Student: A methionine on a target helix lies among several of the binder's rings. The target is a DUF4426 domain-containing protein from Idiomarinaceae, and its partner is a 67-residue minibinder.

Target: MNILKGLALTVICAGTMLLSTSTSAQETGQEQVQGGQYQNFGNWQVHYSAFPSTMLQPEVATRYNIRRSNARGLVNISVLDTAREDNPAQRVAIQGYALNSLGQRINLQFRRFVEEPAIYYISEVGHDNDDRLRFFITITQGDRNEELRFTHTFYR

Starting binder: QKKKKSIEEYMKEHKERARDYFKKYYPKEYAEYKKNNDDDDDDEFFKKYFGPNYPSFIYALIKLLLQ

The two are predicted to dock like this:
């Protein structure tokens, strides 16, 4: 008797409450943001990140002629060679663009920053509020050519 | 007279800006991280969003600034 009543209640709760619980679990961080923003291309480990330009202190942004704005983000790329000891940073050529949510093309211009032994490539990118940008980035070194694709949403 | 900030002071200020960003745009994810972690500098959380090399990139920009 109690098991049969529990089964009917369990079915209703399982069907409806589990869907609600899954939503609540997603709100508690069960759905992880994609961690470890990198992709492997053979021996290359290519790290990428995007964040708002306003995350830099004004002095840092001014030093590198980066405009701090609610409508500008930053993209950082690093390339590591995992086939060599200590995964040395690679000097590469980087070109690319982003597509905004309206399909408009935004060309990227990467600058190299060397803090031995590290090498970082940074580009600004303009965006609107809550704009999901799709990045298409080509990384070359000699005859080697690798294509990195990722998305990022900027908030204002 | 202004005192020149140390690299540690710059890094602390950067991390506070990052916390403010995540509290505003990823509040549930940040709150869940804080429940399960007592790490005061939040580096593991930031690496999840900015990549495993996160502290090194910002540190490098600041170090180059101070040269």
């Amino acid at each position: 008797m109690n098991i049969l009543k529990g089964l009917a209640l369990t079915v209703i709760c399982a069907g409806t409450m589990l869907l609600s619980t899954s939503t609540s679990a997603q709100e508690t961080g069960q759905e992880q943001v994609q961690g470890g923003q990198y992709q492997n291309f053979g021996n290359w480990q290519v790290h990428y990140s995007a964040f708002p330009s306003t995350m830099l202190q004004p002095e840092v942004a001014t030093r590198y002629n980066i405009r701090r704005s609610n409508a500008r983000g930053l993209v950082n790329i690093s390339v590591l060679d995992t086939a060599r000891e200590d995964n040395p940073a690679q000097r590469v050529a980087i070109q690319g663009y982003a597509l905004n949510s309206l399909g408009q093309r935004i060309n990227l211009q990467f600058r190299r920053f060397v803090e031995e032994p590290a090498i970082y490539y940074i580009s600004e990118v303009g965006h609107d509020n809550d704009d999901r940008l799709r990045f298409f980035i080509t990384i070359t070194q000699g005859d080697r050519n690798e294509e990195l694709r990722f998305t990022h949403t900027f908030y204002r | 007279q202004k005192k020149k900030k140390s690299i540690e002071e710059y890094m602390k200020e950067h991390k506070e800006r990052a916390r403010d960003y995540f509290k505003k745009y990823y509040p549930k994810e940040y709150a869940e991280y804080k429940k399960n972690n007592d790490d005061d500098d939040d580096d593991e959380f930031f690496k999840k969003y900015f990549g495993p090399n996160y502290p090194s990139f910002i540190y490098a920009l600041i170090k180059l600034l101070l040269q």

Tutor: That is target M55. All structures and binding outcomes here are computational estimates, and none has been measured.

Student: Binder Y21, in helix 1, rests against target P52 and M55. Does Y to D at position 21 leave binding unchanged?

Tutor: Yes, predicted binding is about the same, so the starting design stays. Aspartate keeps only the M55 contact, but new contacts elsewhere, including binder Y54 against target F51, may compensate.

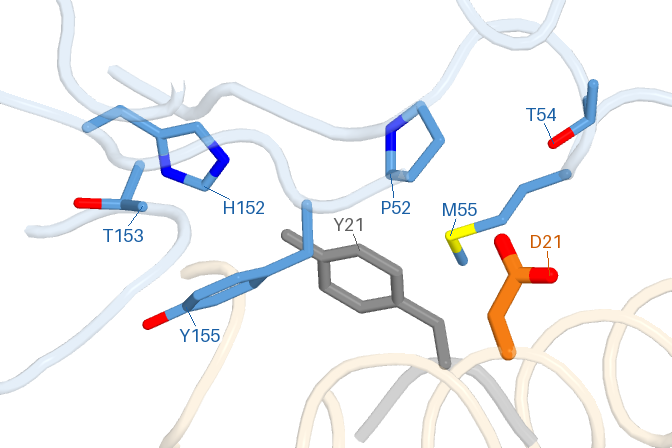
Y to D at position 21, with the old side chain gray, the new one orange, and target residues including P52, M55 and Y155 blue. Each close-up shows one of several predicted models, with close polar atoms joined by dashes; only those that persist from model to model count as bonds in the text.

Student: Binder S56, in helix 4, grazes target Y120. Does S to K at position 56 favour or disfavour binding?

Tutor: It strongly disfavours predicted binding. No reliable bound arrangement emerges, so crowding by the long lysine is only a guess.

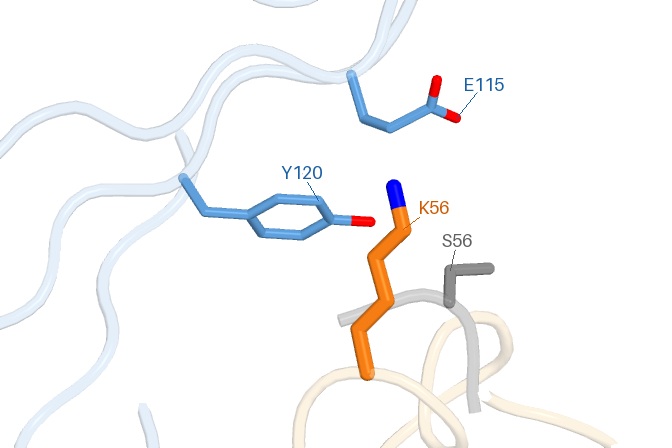
S to K at position 56, overlaid on the earlier design's pose beside target E115 and Y120.

Student: Binder loop residue K5 forms a salt bridge with target E59. Should K to E at position 5 bind worse than the starting design?

Tutor: No, it is predicted to bind about equally, and lysine stays. Glutamate makes no lasting target contact, suggesting that the bridge contributes little.

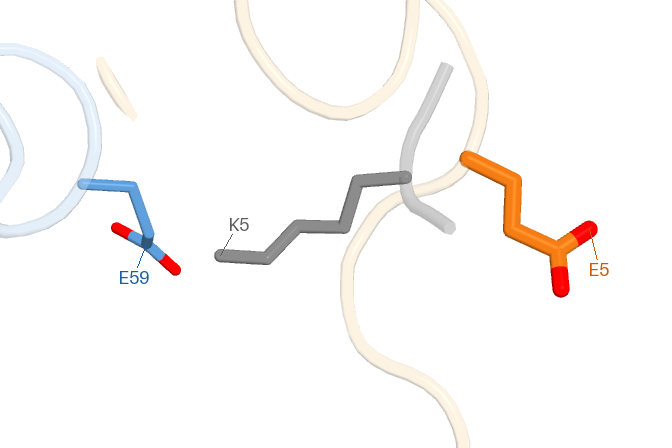
K to E at position 5, beside target E59.

Student: Binder loop residue N53 lies against target H47. Does N to T at position 53 leave binding unchanged?

Tutor: No, predicted binding goes up, making this the best design so far. Threonine keeps that contact and adds a hydrogen bond to target S49. Its short, branched side chain may hold the hydroxyl well placed for that strand.

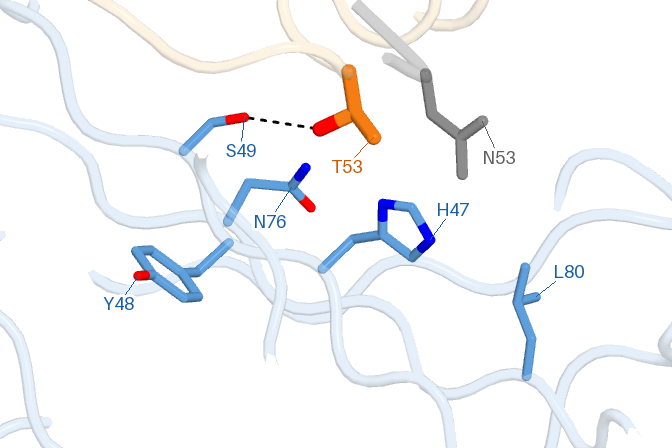
N to T at position 53, near target H47, S49 and N76.

Student: Binder A18 brushes target M55, while binder Y54 contacts target F51 and M55. How does A to F at position 18, with Y to F at position 54, affect binding?

Tutor: The pair disfavours predicted binding and is dropped. Binder F18 now meets target M55, while binder F54 and H14 lose it. The added ring may displace its neighbours, though neither substitution is isolated.

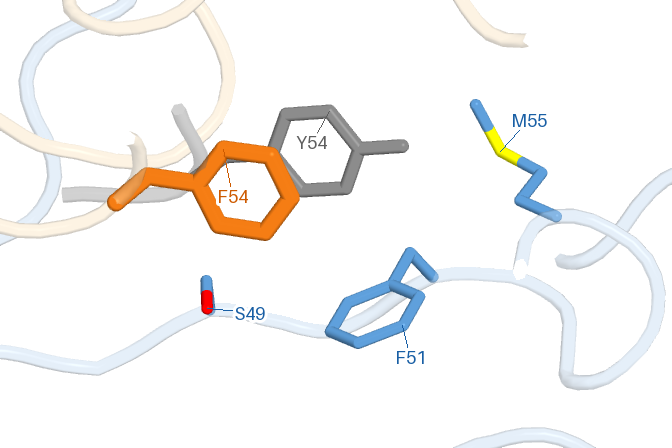
Y to F at position 54, near target S49, F51 and M55.

Student: Binder H14, in helix 1, touches target M55 and hydrogen-bonds to its backbone. Should H to T at position 14 bind worse than the best design so far?

Tutor: No, it is predicted to bind better and is carried forward. Threonine hydrogen-bonds to target Q57 instead, and binder T53 gains a backbone hydrogen bond with target S49. The smaller residue may let the binder settle more comfortably.

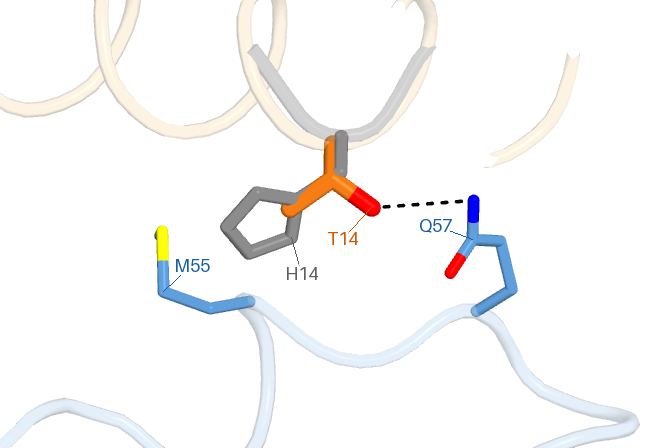
H to T at position 14, with the old binder overlaid on the new pose near target M55 and Q57.

Student: Binder Y54 contacts target F51 and M55, with a backbone hydrogen bond to S49. Binder F57 meets target F51, N76, Y120 and I122. Do Y to F at position 54 and F to T at position 57 leave binding unchanged?

Tutor: No, predicted binding rises, and both join the best design so far. Binder F54 still covers target F51 and M55. Binder T57 hydrogen-bonds to target N76 and gives up Y120, which binder T53 now touches. Threonine plausibly suits this partly polar patch, but the credit belongs to the pair.

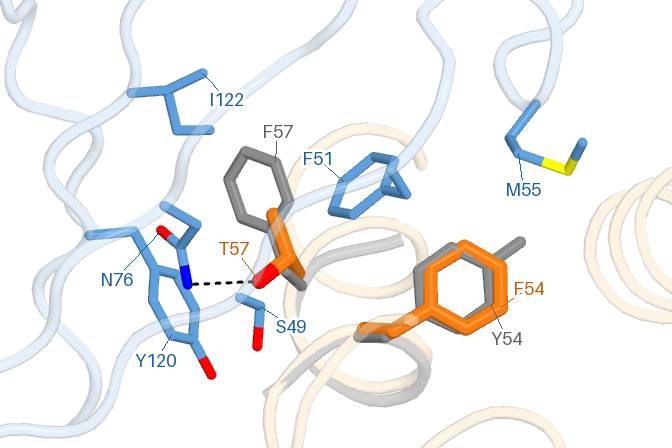
F to T at position 57 and Y to F at position 54, near target F51, M55, N76 and Y120.

Student: Binder T14 hydrogen-bonds to target Q57. Binder T53 bonds to target S49 and N76 and touches H47 and Y120. Do T to E at position 14 and T to N at position 53 favour or disfavour binding?

Tutor: They strongly disfavour it in the prediction. Both replacements only skim the target, and those hydrogen bonds vanish. Polarity alone seems insufficient without the right length and shape.

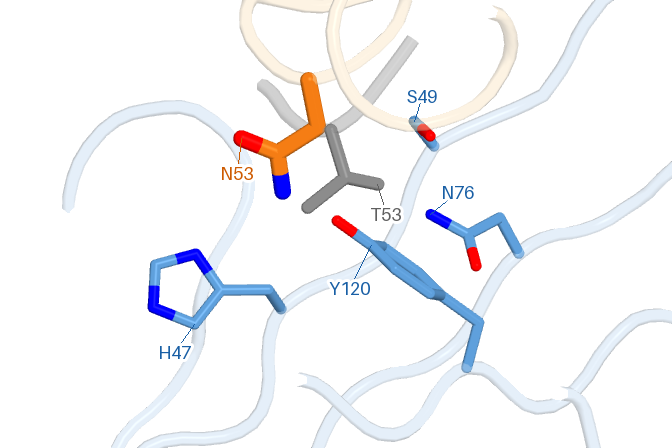
T to N at position 53, near target H47, S49, N76 and Y120.

Student: Binder I62, in helix 4, lightly touches target Q57 and V60. Should the candidate with I to V at position 62 bind worse?

Tutor: No, computed binding is similar, and isoleucine stays. Valine brushes the same residues, so the missing carbon probably did little.

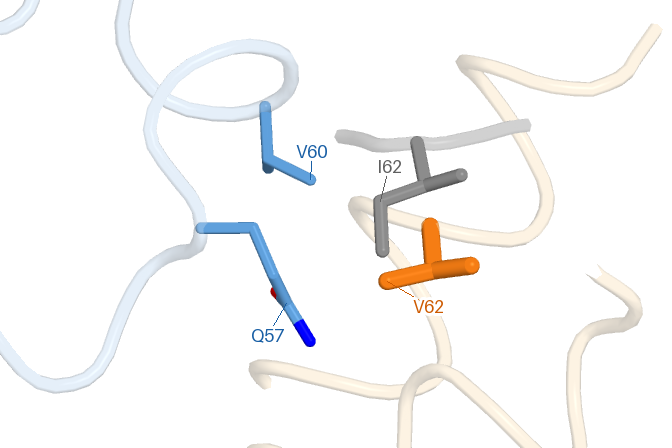
I to V at position 62, beside target Q57 and V60.

Student: In helix 3, binder Y49 grazes target A50 and H152. Binder F50 contacts target F51, P52 and M55 and pairs its backbone with A50. Do Y to F at position 49 and F to Y at position 50 leave binding unchanged?

Tutor: No, predicted binding falls. Binder F49 skims target V33 and G35, while binder Y50 loses the backbone bond and target P52. A hydroxyl may fit poorly in this nonpolar patch, although either substitution could contribute.

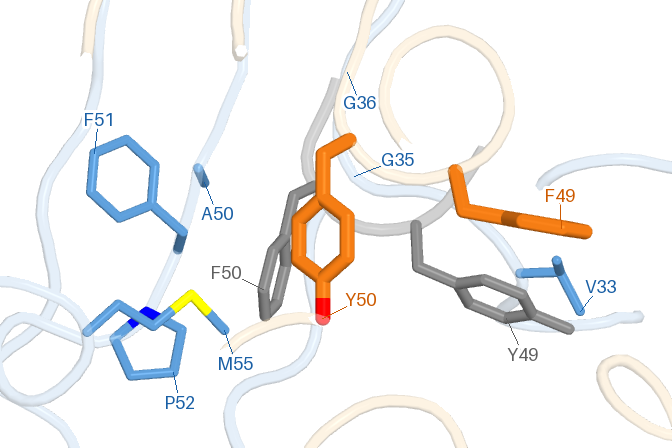
F to Y at position 50 and Y to F at position 49, near target A50, F51, P52 and M55.

Student: Binder Y25 lies against target Y155 and R156, bonding to the latter's backbone, and binder T57 bonds to target N76. What do Y to K at position 25 and T to F at position 57 do to binding?

Tutor: They disfavour predicted binding. Lysine keeps only target Y155, and phenylalanine regains target Y120 but cannot replace threonine's hydrogen bond. Either lost bond could matter.

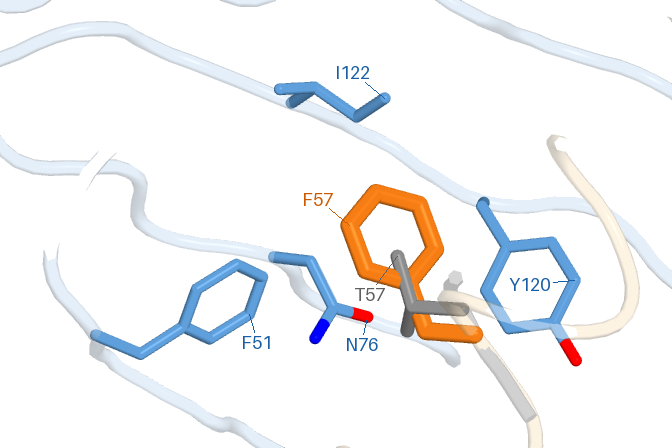
T to F at position 57, near target F51, N76, Y120 and I122.

Student: Binder Y49 scarcely reaches target A50 and H152. Should Y to H at position 49 bind worse than the best design so far?

Tutor: No, it is expected to bind about as well, and tyrosine stays. Histidine also makes only glancing contacts, consistent with a peripheral position.

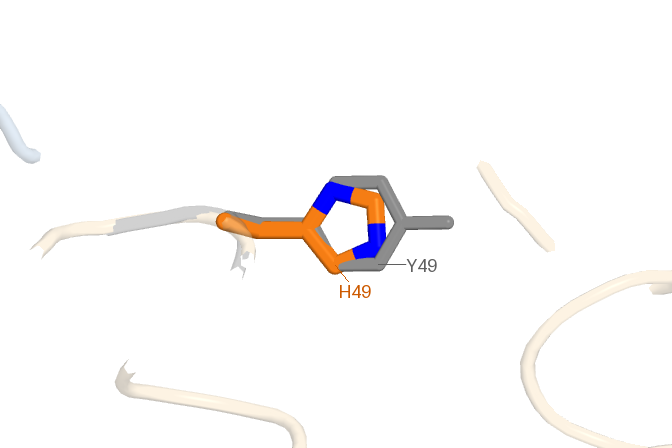
Y to H at position 49, with no target residue close enough to draw.

Student: Binder K47 has no stable target contact, while binder F54 covers target F51 and M55. Do K to Q at position 47 and F to L at position 54 leave binding unchanged?

Tutor: No, predicted binding drops sharply. Glutamine also stays unengaged, leucine loses target M55, and binder F50 loses its backbone bond. Leucine is the likelier cause, though this pair cannot establish that.

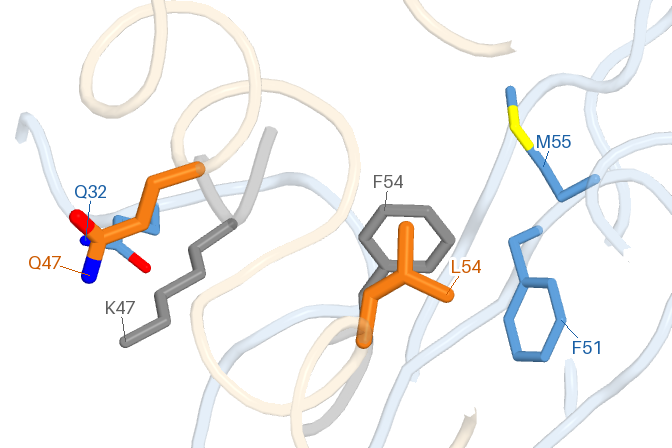
F to L at position 54 and K to Q at position 47, with target Q32, F51 and M55.

Student: Binder Y49 skims target A50 and H152. Binder L61 nestles against target Y64, F113 and I122, with a backbone hydrogen bond to Y64. Do Y to H at position 49 and L to Q at position 61 favour or disfavour binding?

Tutor: They disfavour modelled binding. Histidine gains a backbone hydrogen bond with target H152, while glutamine touches target V60 and F113 but loses Y64 and I122. Since the histidine alone is neutral, polar glutamine in a hydrophobic patch probably explains the decline.

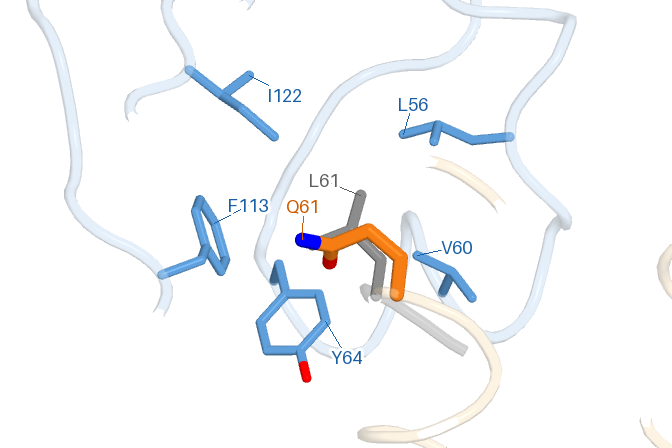
L to Q at position 61, near target V60, Y64, F113 and I122.

Student: Binder E13 hydrogen-bonds to target Q57, and binder F50 engages target A50, F51, P52 and M55. Should a candidate with E to H at position 13 and F to V at position 50 bind worse?

Tutor: Yes, it is predicted to bind far worse. Histidine touches target Q57 without the bond. Valine retains only target F51 from that patch, and its backbone pairs with target G36 instead. Binder T53 also loses its bonds to target S49, suggesting that the disturbance spreads along the loop.

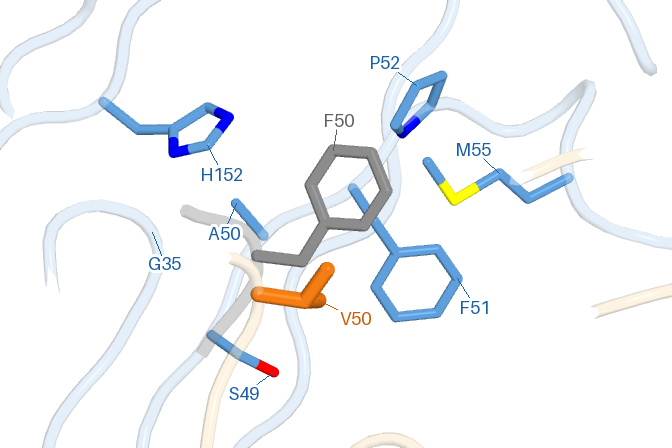
F to V at position 50, near target A50, F51, P52 and M55.

Student: Binder Y21 contacts target P52, M55 and Y155, bonding to the Y155 backbone. Binder F54 rests on target F51 and M55. Do Y to F at position 21 and F to D at position 54 leave binding unchanged?

Tutor: No, predicted binding falls steeply, with no dependable complex to inspect. Burying aspartate's charge against nonpolar residues is a plausible cause.

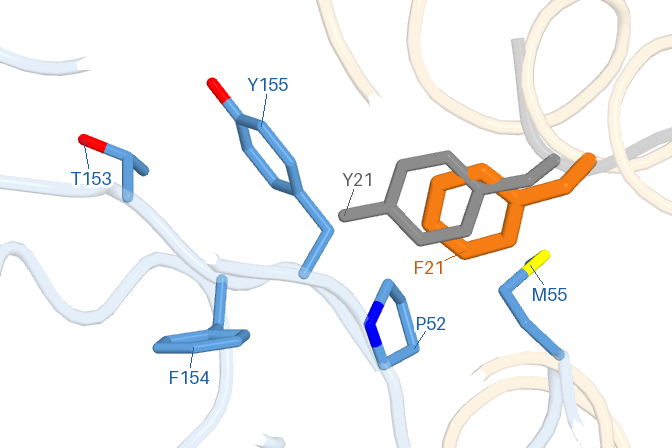
Y to F at position 21, overlaid on the earlier design's pose near target P52, M55 and Y155.

Student: Binder Y21 and F50 share target P52 and M55, and bond to the backbones of target Y155 and A50 respectively. How do Y to F at position 21 and F to M at position 50 affect binding?

Tutor: They disfavour predicted binding. Both keep their packing partners, but phenylalanine loses the bond to target Y155. That loss or methionine's flexibility may be responsible.

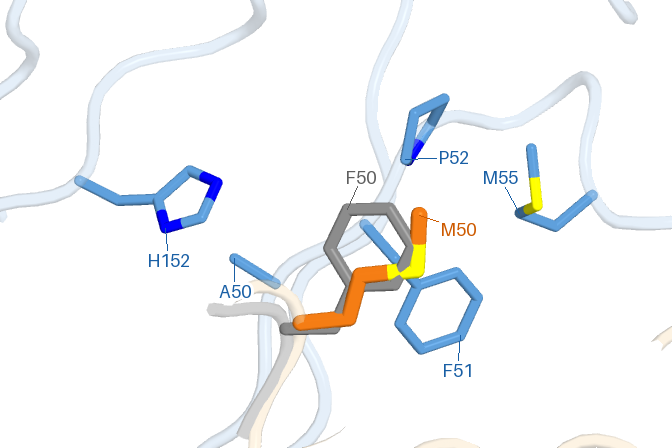
F to M at position 50, near target A50, F51, P52 and M55.

Student: Binder F54 spans target F51 and M55. Should F to L at position 54, alone, bind worse than the best design so far?

Tutor: Yes, far worse by prediction. Leucine again loses target M55, and binder F50 loses its backbone bond. This substitution is damaging without any change at position 47, suggesting that the ring's reach and shape matter beyond hydrophobicity.

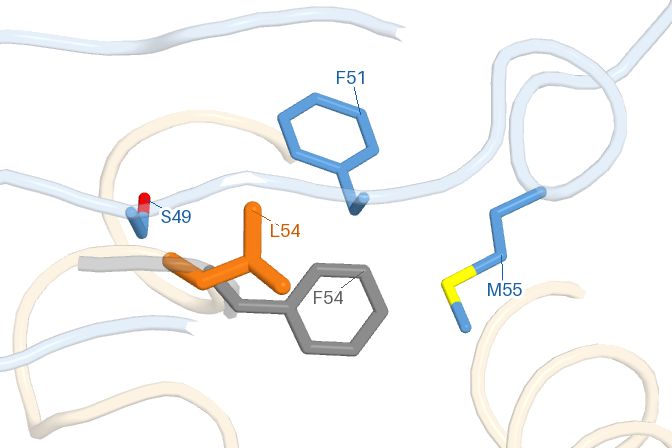
F to L at position 54, near target S49, F51 and M55.

Student: Binder Y21 touches target P52, M55 and Y155 and bonds to the Y155 backbone. Does Y to W at position 21 leave binding unchanged?

Tutor: No, predicted binding goes down greatly. Tryptophan trades target Y155 for Q34, and binder F50 loses its hold on target A50 and F51. The larger ring may push neighbouring contacts apart.

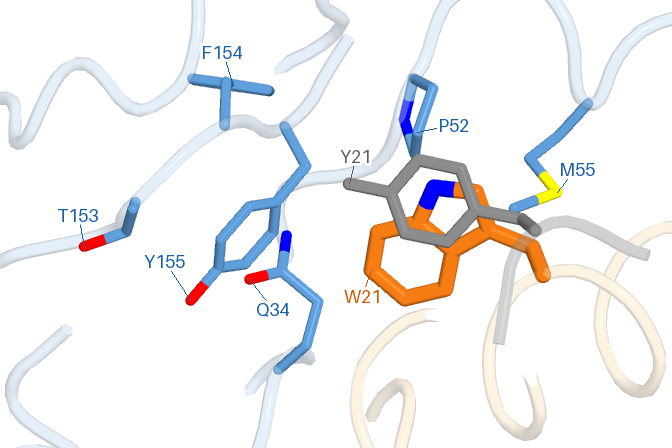
Y to W at position 21, near target Q34, P52, M55 and Y155.

Student: Which design is best overall?

Tutor: The one combining H to T at position 14, N to T at position 53, Y to F at position 54 and F to T at position 57. It is predicted to bind far better than the start, with a confidently modelled interface.

Final binder: QKKKKSIEEYMKETKERARDYFKKYYPKEYAEYKKNNDDDDDDEFFKKYFGPTFPSTIYALIKLLLQ

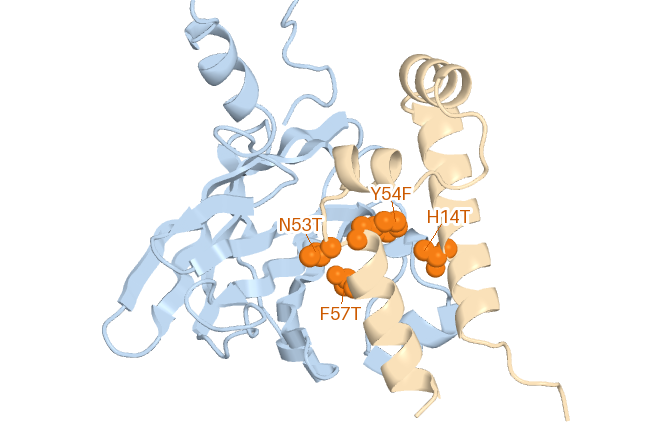
The final complex, with the target pale blue, the binder pale orange and side chains differing from the start as orange spheres.

Student: What does this target want from a binder?

Tutor: The predictions favour phenylalanines at binder positions 50 and 54, covering target F51 and M55, and leucine at 61 against target Y64, F113 and I122. Around these, they favour threonines at binder positions 14, 53 and 57, hydrogen-bonding to target Q57, S49 and N76. Binder Y21 and Y25 hold the target's end at Y155 and R156, although aspartate at 21 is tolerated in the starting design, where Y21 lacks that contact. The evidence for positions 25, 50, 57 and 61 comes from paired substitutions.

In the binder, the predictions argue against lysine at 56, tryptophan at 21 and leucine at 54, and more tentatively against polar replacements at 50, 54 and 61.